Fitting an antibody Fv to an NlpC/P60 family protein

This site, on an NlpC/P60 family protein from Veillonellaceae, posed a problem of mixed chemistry. Hydrophobic side chains lay among lysines, arginines and acids, so a binder had to cover greasy patches without stranding charges. All structures and binding effects here were predicted by computer, not measured.

Target sequence: MRGVTKLLGTPFETMKCWQLVREVYKANGRILPDYPDIVIKGDKAYMEGQEPLRRINEPVEGCICAYALHSDEIDHVGIYLGENKIFHSKIGTGACIEKFSRYLPRLKGMYI

Starting Fv: VH: QVQLEQSGAEVKKPGSSVKVSCKASGPNFSMLYISWVRQAPGQGLEWMGRILALFDIKNYAQKFQGRVTFTADKSTATSYMELRSLKSEDTAVYYCARGKGLSEFYLMAVWGLGTTVTVSS VL: DIVMTQSPLSLPVIPGEPASISCRSSQSLLDDDGTNLLDWYLQKPGQSPQLLIYLASKRASGVPDRFSGSGSGTDFTLTISRVEAEDVGVYYCLQSVNDETFTFGGGTKLEIK

The two are predicted to dock like this:
């Protein structure tokens, strides 16, 4: 994924989880909406005015990972970079790469 | 509905090994950690570790490091726990446990029925 | 390893009365996003454990609302507002803040008087 290295360390208050995903996608030729209402219906995630994201069963590089950190509702997102790596923006740390496997118990779905 | 089917009870002699199987039904086998938990008679639950088949990641509790091996077979959706150099204190019920799936966040929401391992002379 | 200490070890109760079970950890169970990584399990006699509460306060699917979890950091409580005969068994807390090694509490046996 292009654009990841330049975004590392960006403070969370400057670039929150969805905004980080959006910037990486932009660097790779895809424009995502500014603040999507990502709505999960069956096997698909929907964003207003966009083709639905397709739910996948195993991670592929560039897929969006959706998490439920504080409830049963999706409240966090990141991008799978391959090789057990998740790129996401966290409170305190900001934009960082962590082990994808660390957050698997909180994963609600993966979308491309 | 996700179910975890464990292999049958075993009687073993000290110094031998035991291998317990845990077959998972349903999708996403490789994406979900399988945990192993044991319970000696009259005692509490003891976490032994977990395996993630997707990346072949294994975490072993320190007490079992060097004596236990977890493996997984994606083609049969089956995880295995092998405990070597058995002692009488390894007599216990051995459980496997897993999350329900990617759509629900739970660490150990689904449990096998347990496999009784008896180590005696 | 994070040590999990439960109290009491045994809790005899009268049906219809409340019960509380304490779990204390040797280290904070807060993840860096402010989430408490503590679960509660019930093992009924002769059964496998079942998940009751996750993330300190969230009830698992199908768990009656008489069960509630509270607490943060190092001190956590499971409360049963009105104990029923089917609630007998051993209650365990579990920490998962260290993703390489989880630890259970020692258990609290709930009994009907």
């Amino acid at each position: 994924m292009r654009g990841v290295t330049k975004l590392l360390g960006t403070p969370f208050e400057t670039m929150k989880c969805w905004q980080l995903v959006r910037e990486v996608y932009k660097a790779n030729g895809r424009i995502l909406p500014d603040y999507p209402d990502i709505v999960i219906k069956g096997d698909k995630a929907y964003m207003e005015g966009q083709e639905p994201l397709r739910r996948i069963n195993e991670p592929v590089e560039g897929c969006i990972c959706a998490y439920a950190l504080h409830s049963d509702e999706i409240d966090h997102v990141g991008i799978y970079l391959g090789e057990n790596k998740i790129f996401h923006s966290k409170i305190g740390t900001g934009a960082c790469i962590e082990k994808f496997s660390r957050y698997l118990p909180r994963l609600k779905g993966m979308y491309i | 509905q996700v179910q975890l089917e464990q292999s049958g009870a075993e009687v073993k002699k000290p110094g031998s090994s035991v291998k317990v199987s845990c077959k998972a039904s349903g999708p996403n086998f490789s994406m979900l950690y399988i945990s192993w938990v044991r319970q000696a008679p009259g005692q509490g639950l003891e976490w032994m570790g977990r395996i993630l088949a997707l990346f072949d990641i294994k975490n072993y509790a320190q007490k079992f490091q060097g004596r236990v091996t977890f493996t997984a077979d994606k083609s049969t959706a089956t995880s295995y726990m092998e405990l070597r150099s058995l002692k009488s204190e390894d007599t216990a019920v051995y459980y496997c446990a897993r999350g329900k799936g990617l759509s629900e966040f739970y660490l150990m929401a689904v449990w096998g029925l347990g496999t009784t391992v008896t180590v005696s002379s | 390893d994070i040590v999990m200490t439960q109290s009491p070890l045994s809790l005899p109760v009268i049906p219809g009365e409340p019960a509380s079970i304490s779990c204390r950890s040797s280290q904070s169970l807060l993840d860096d996003d402010g989430t408490n990584l503590l679960d509660w399990y019930l093992q009924k006699p002769g059964q496998s454990p079942q998940l009751l509460i996750y993330l300190a306060s969230k009830r698992a699917s199908g768990v009656p609302d008489r069960f509630s979890g509270s607490g943060s950091g190092t001190d956590f409580t499971l409360t049963i507002s009105r104990v029923e005969a089917e609630d007998v068994g051993v209650y365990y807390c579990l920490q998962s803040v260290n993703d390489e090694t989880f630890t259970f509490g020692g258990g609290t046996k709930l009994e009907i008087k």

Numbering is sequential along each chain. Binder residues are labelled heavy or light; all others are the target's. Each mutant was compared with the parent, the best design up to then.

Initially, the heavy chain covered P59, F100, L104 and P105, while aspartates in light CDR1 formed salt bridges with K90, R102 and R106.

The predicted effect of heavy F105L + light D99Q on binding was strongly detrimental. Heavy F105, in CDR3, had rested against P105 and R106, while light D99 only grazed R102. The mutant could not be placed reliably. Losing the ring may have mattered, but the mutations were not separated.

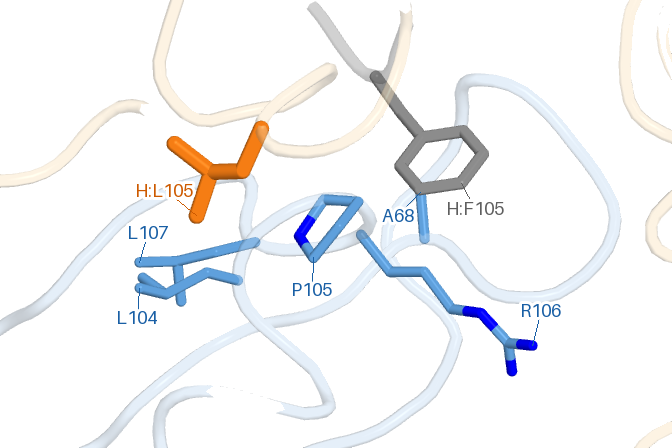
Heavy F105L overlaid on the parent's pose near P105 and R106, with the old side chain gray, the new orange and target residues blue. Only one of the repeated predictions is pictured each time, with dashes for its possible hydrogen bonds; only those that persist from model to model count as bonds in the text.

For heavy G99K + heavy L107D, the computed verdict was beneficial. In heavy CDR3, a glycine without steady contacts became a lysine that lay against P105 and hydrogen-bonded to the backbone of P105 and L107. Heavy D107 largely gave up the leucine's contact with P105, which heavy Y33 now covered. Lysine plausibly suited the carbonyls exposed at this helix end, though neither mutation was tested alone. This mutant became the parent.

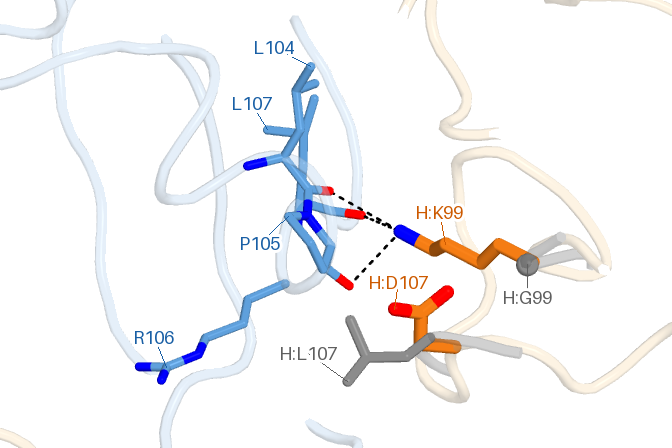
Heavy G99K and heavy L107D beside P105 and L107.

Carrying heavy K99R + light Y54W, the binder was predicted to attach about as firmly as before. The arginine added a hydrogen bond to the L104 backbone, and the framework tryptophan pressed against S71 and D72, which tyrosine had only brushed. Heavy Y33 lost its contacts, however, perhaps cancelling these gains. The parent stayed.

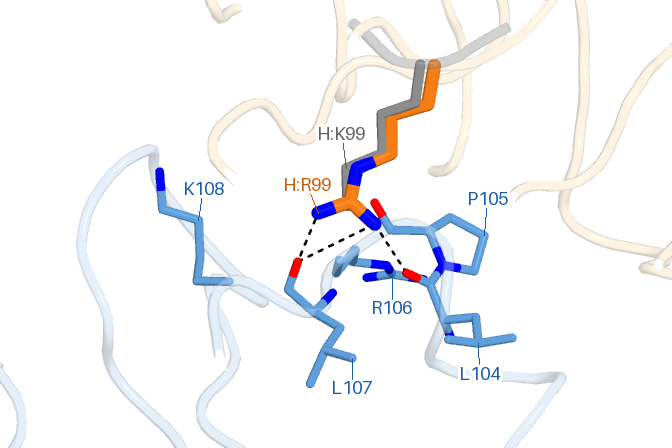
Heavy K99R beside L104, P105 and L107.

The modelled effect of heavy N28L + heavy I57V was strongly detrimental, and no dependable pose emerged. Heavy N28 in CDR1 had only skimmed N57, and heavy I57 in CDR2 only N84 and S101. Such faint contacts did not explain the result.

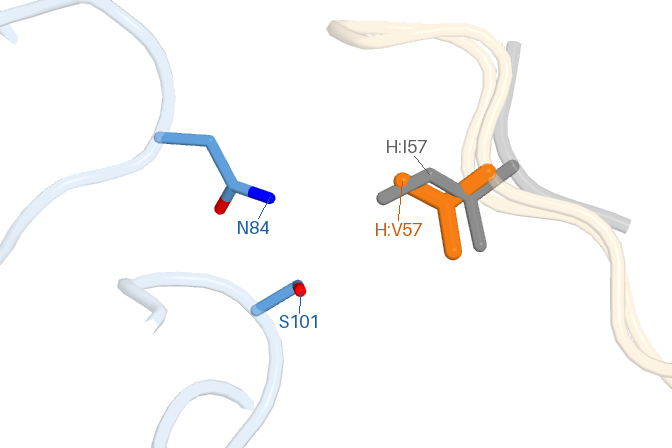
Heavy I57V near N84 and S101.

Light D33F received a beneficial computed verdict. The CDR1 aspartate had hydrogen-bonded to H70; the phenylalanine instead nestled against L69, K90 and Y103, and light T35 gained a hydrogen bond to the L69 backbone. Leucine, tyrosine and the hydrocarbon stem of lysine offered surface that a ring could probably cover better than a short acid. This mutant became the parent.

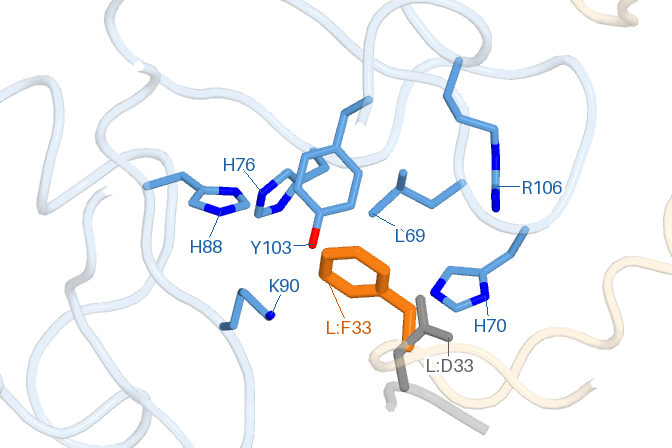
Light D33F among L69, H70, K90 and Y103.

With heavy F55L + light L37W, the binder was expected to attach less firmly. In heavy CDR2, leucine kept the contact with N84 but lost F100, suggesting that the ring had been useful there. The tryptophan leaned on R106, which light L37 had scarcely reached, but heavy Y33 lost its hold on S101 and P105. Both mutations were dropped.

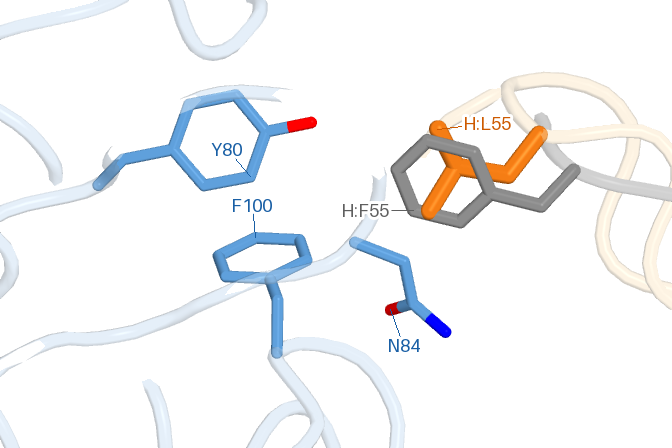
Heavy F55L near Y80, N84 and F100.

The predicted effect of heavy L102D + light F33A was detrimental. Alanine vacated the patch formed by L69, K90 and Y103. In heavy CDR3, the leucine's loose contacts, including L107 and M110, dwindled to a faint touch between aspartate and K108. Either loss of hydrophobic surface could have been responsible.

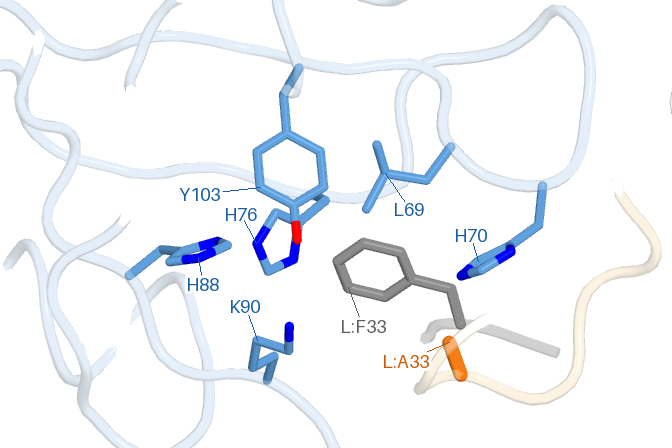
Light F33A near L69, H70, K90 and Y103.

For heavy Y33K, the computed verdict was strongly detrimental. This CDR1 tyrosine had hydrogen-bonded to the S101 backbone while covering P105, and with lysine the pose became uncertain. A flexible cation probably could not replace a flat ring with a hydroxyl, especially beside a helix already bearing arginines.

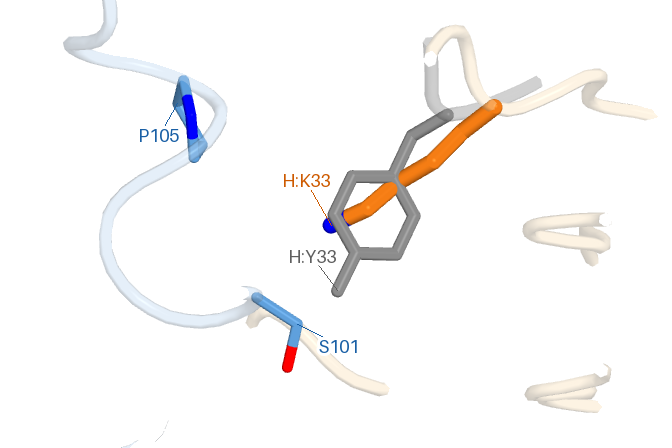
Heavy Y33K near S101 and P105.

Carrying heavy F105Y + light L55I, the binder was predicted to hold with about equal firmness. The heavy-chain ring traded A68 and R106 for D72, while isoleucine in light CDR2 met H70 as leucine had. Both conservative changes seemed tolerated, but the parent stayed.

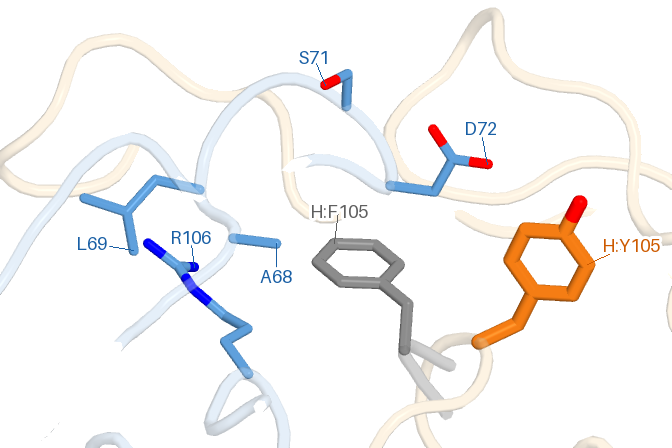
Heavy F105Y near A68, D72 and R106.

The modelled effect of heavy R50P was detrimental. The CDR2 arginine had only grazed P105, and proline made no lasting contact. That small loss explained little; proline, which lacks a backbone amide hydrogen, may have disturbed the strand supporting the loop.

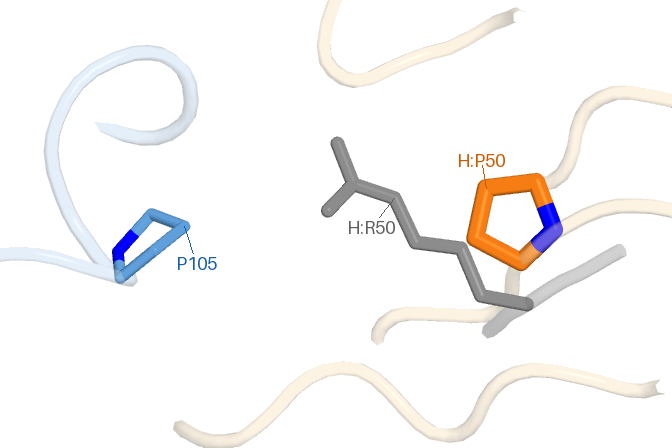
Heavy R50P near P105.

The computed verdict on heavy L102I + heavy Y106G was beneficial. Isoleucine settled against L107, where leucine had made only glancing contact, and heavy S103 drew against K108. Neither tyrosine nor glycine at heavy 106 steadily touched the target, so any contribution there was probably through the shape of CDR3. The credit could not be divided, and both mutations entered the parent.

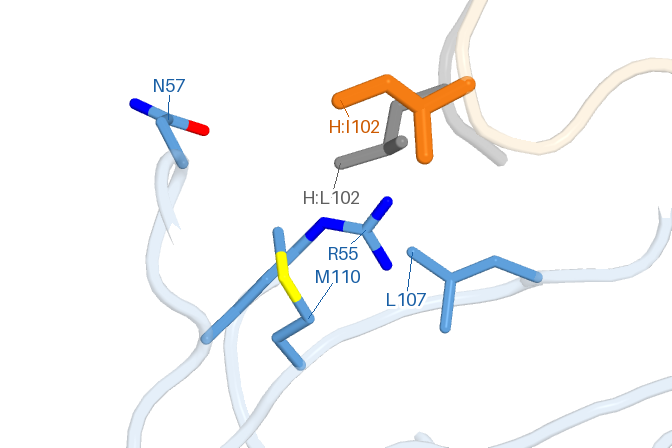
Heavy L102I near R55, N57, L107 and M110.

Bearing heavy L54Y + light F33R, the binder was expected to attach about as firmly as the parent. The CDR2 tyrosine kept the leucine's contact with P59 and added E58. Arginine retained L69 but lost K90, Y103 and a backbone hydrogen bond involving H70. Its long stem may have partly replaced the ring, or the tyrosine may have compensated. Neither was kept.

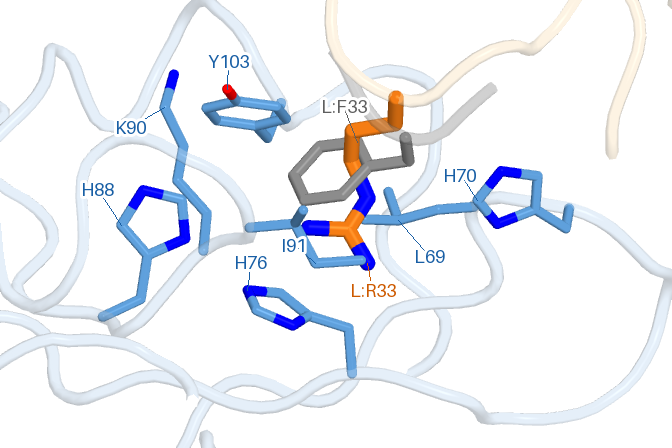
Light F33R near L69, K90 and Y103.

The predicted effect of heavy F55W + heavy I102Y was detrimental, although both side chains made additional contacts. Tryptophan added P59 and S101 to Y80, N84 and F100. Tyrosine kept L107, reached M110 and hydrogen-bonded to R55 and the I56 backbone. Meanwhile heavy M31 lost F100 and heavy Y33 lost P105, so the extra bulk may have displaced useful neighbours.

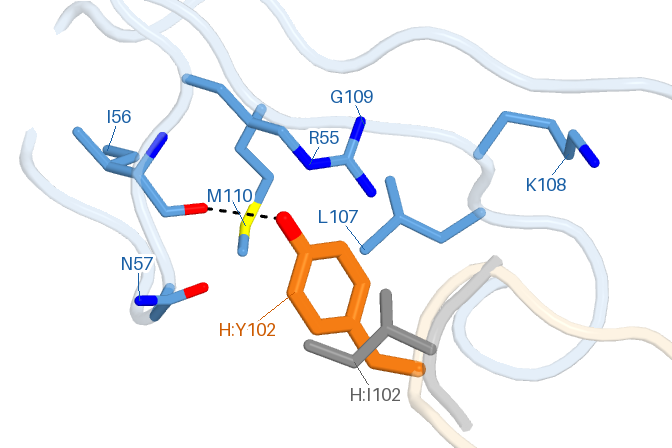
Heavy I102Y among R55, I56, L107 and M110.

For heavy L52Q + light F33I, the computed verdict was strongly detrimental. In heavy CDR2, glutamine hardly reached L104, against which leucine had rested. Isoleucine kept L69 and K90 and gained R106, but lost Y103 and the H70 hydrogen bond. Heavy Y33 also slid from P105 to L104. Either mutation could have driven the decline.

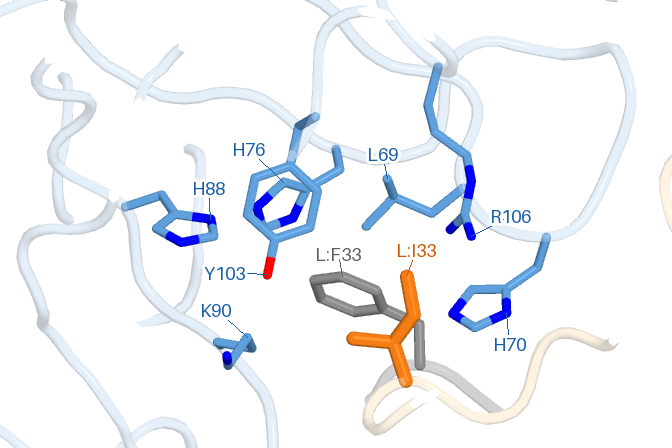
Light F33I near L69, K90, Y103 and R106.

Carrying heavy L52E alone, the binder was predicted to attach less firmly. Glutamate still touched L104, but heavy Y33 again moved from P105 to L104. A polar group beside this leucine probably paid for shedding water without finding a partner, a reading that also fitted the glutamine mutant.

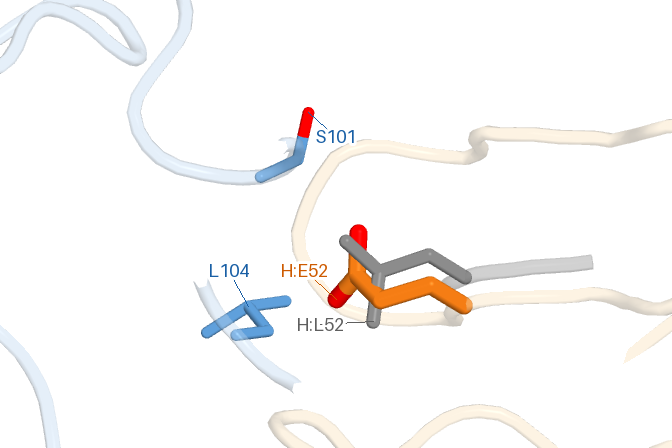
Heavy L52E near S101 and L104.

The best design overall combined heavy G99K + heavy L102I + heavy Y106G + heavy L107D + light D33F. It was predicted to bind far better than the starting Fv, with moderate confidence in the modelled interface.

Final Fv: VH: QVQLEQSGAEVKKPGSSVKVSCKASGPNFSMLYISWVRQAPGQGLEWMGRILALFDIKNYAQKFQGRVTFTADKSTATSYMELRSLKSEDTAVYYCARKKGISEFGDMAVWGLGTTVTVSS VL: DIVMTQSPLSLPVIPGEPASISCRSSQSLLDDFGTNLLDWYLQKPGQSPQLLIYLASKRASGVPDRFSGSGSGTDFTLTISRVEAEDVGVYYCLQSVNDETFTFGGGTKLEIK

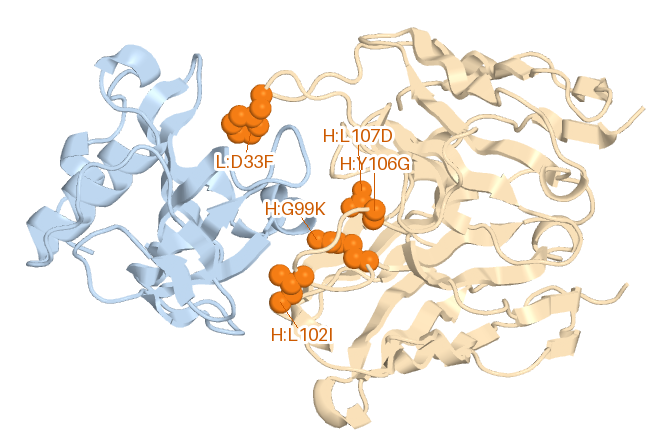
The whole final complex, with the target pale blue, the binder pale orange and side chains differing from the start as orange spheres.

The predictions favored a close, largely hydrophobic fit to the helix running from F100 to R106 and its surroundings. Single mutations gave the clearest guidance: tyrosine at heavy 33 for S101 and P105, leucine at heavy 52 for L104, and phenylalanine at light 33 for L69, K90 and Y103. Paired mutations suggested, less surely, lysine or arginine at heavy 99 for the helix-end backbone, isoleucine at heavy 102 for L107, phenylalanine at heavy 55 for F100, and a ring at heavy 105. Aspartates at light 31 and light 32, never varied, supplied salt bridges to R106, K90 and R102.

The predictions argued against lysine at heavy 33, polar side chains at heavy 52 and proline at heavy 50. They also counselled caution with changes at heavy 28 and heavy 57 together, and with added bulk whose new contacts came at its neighbours' expense.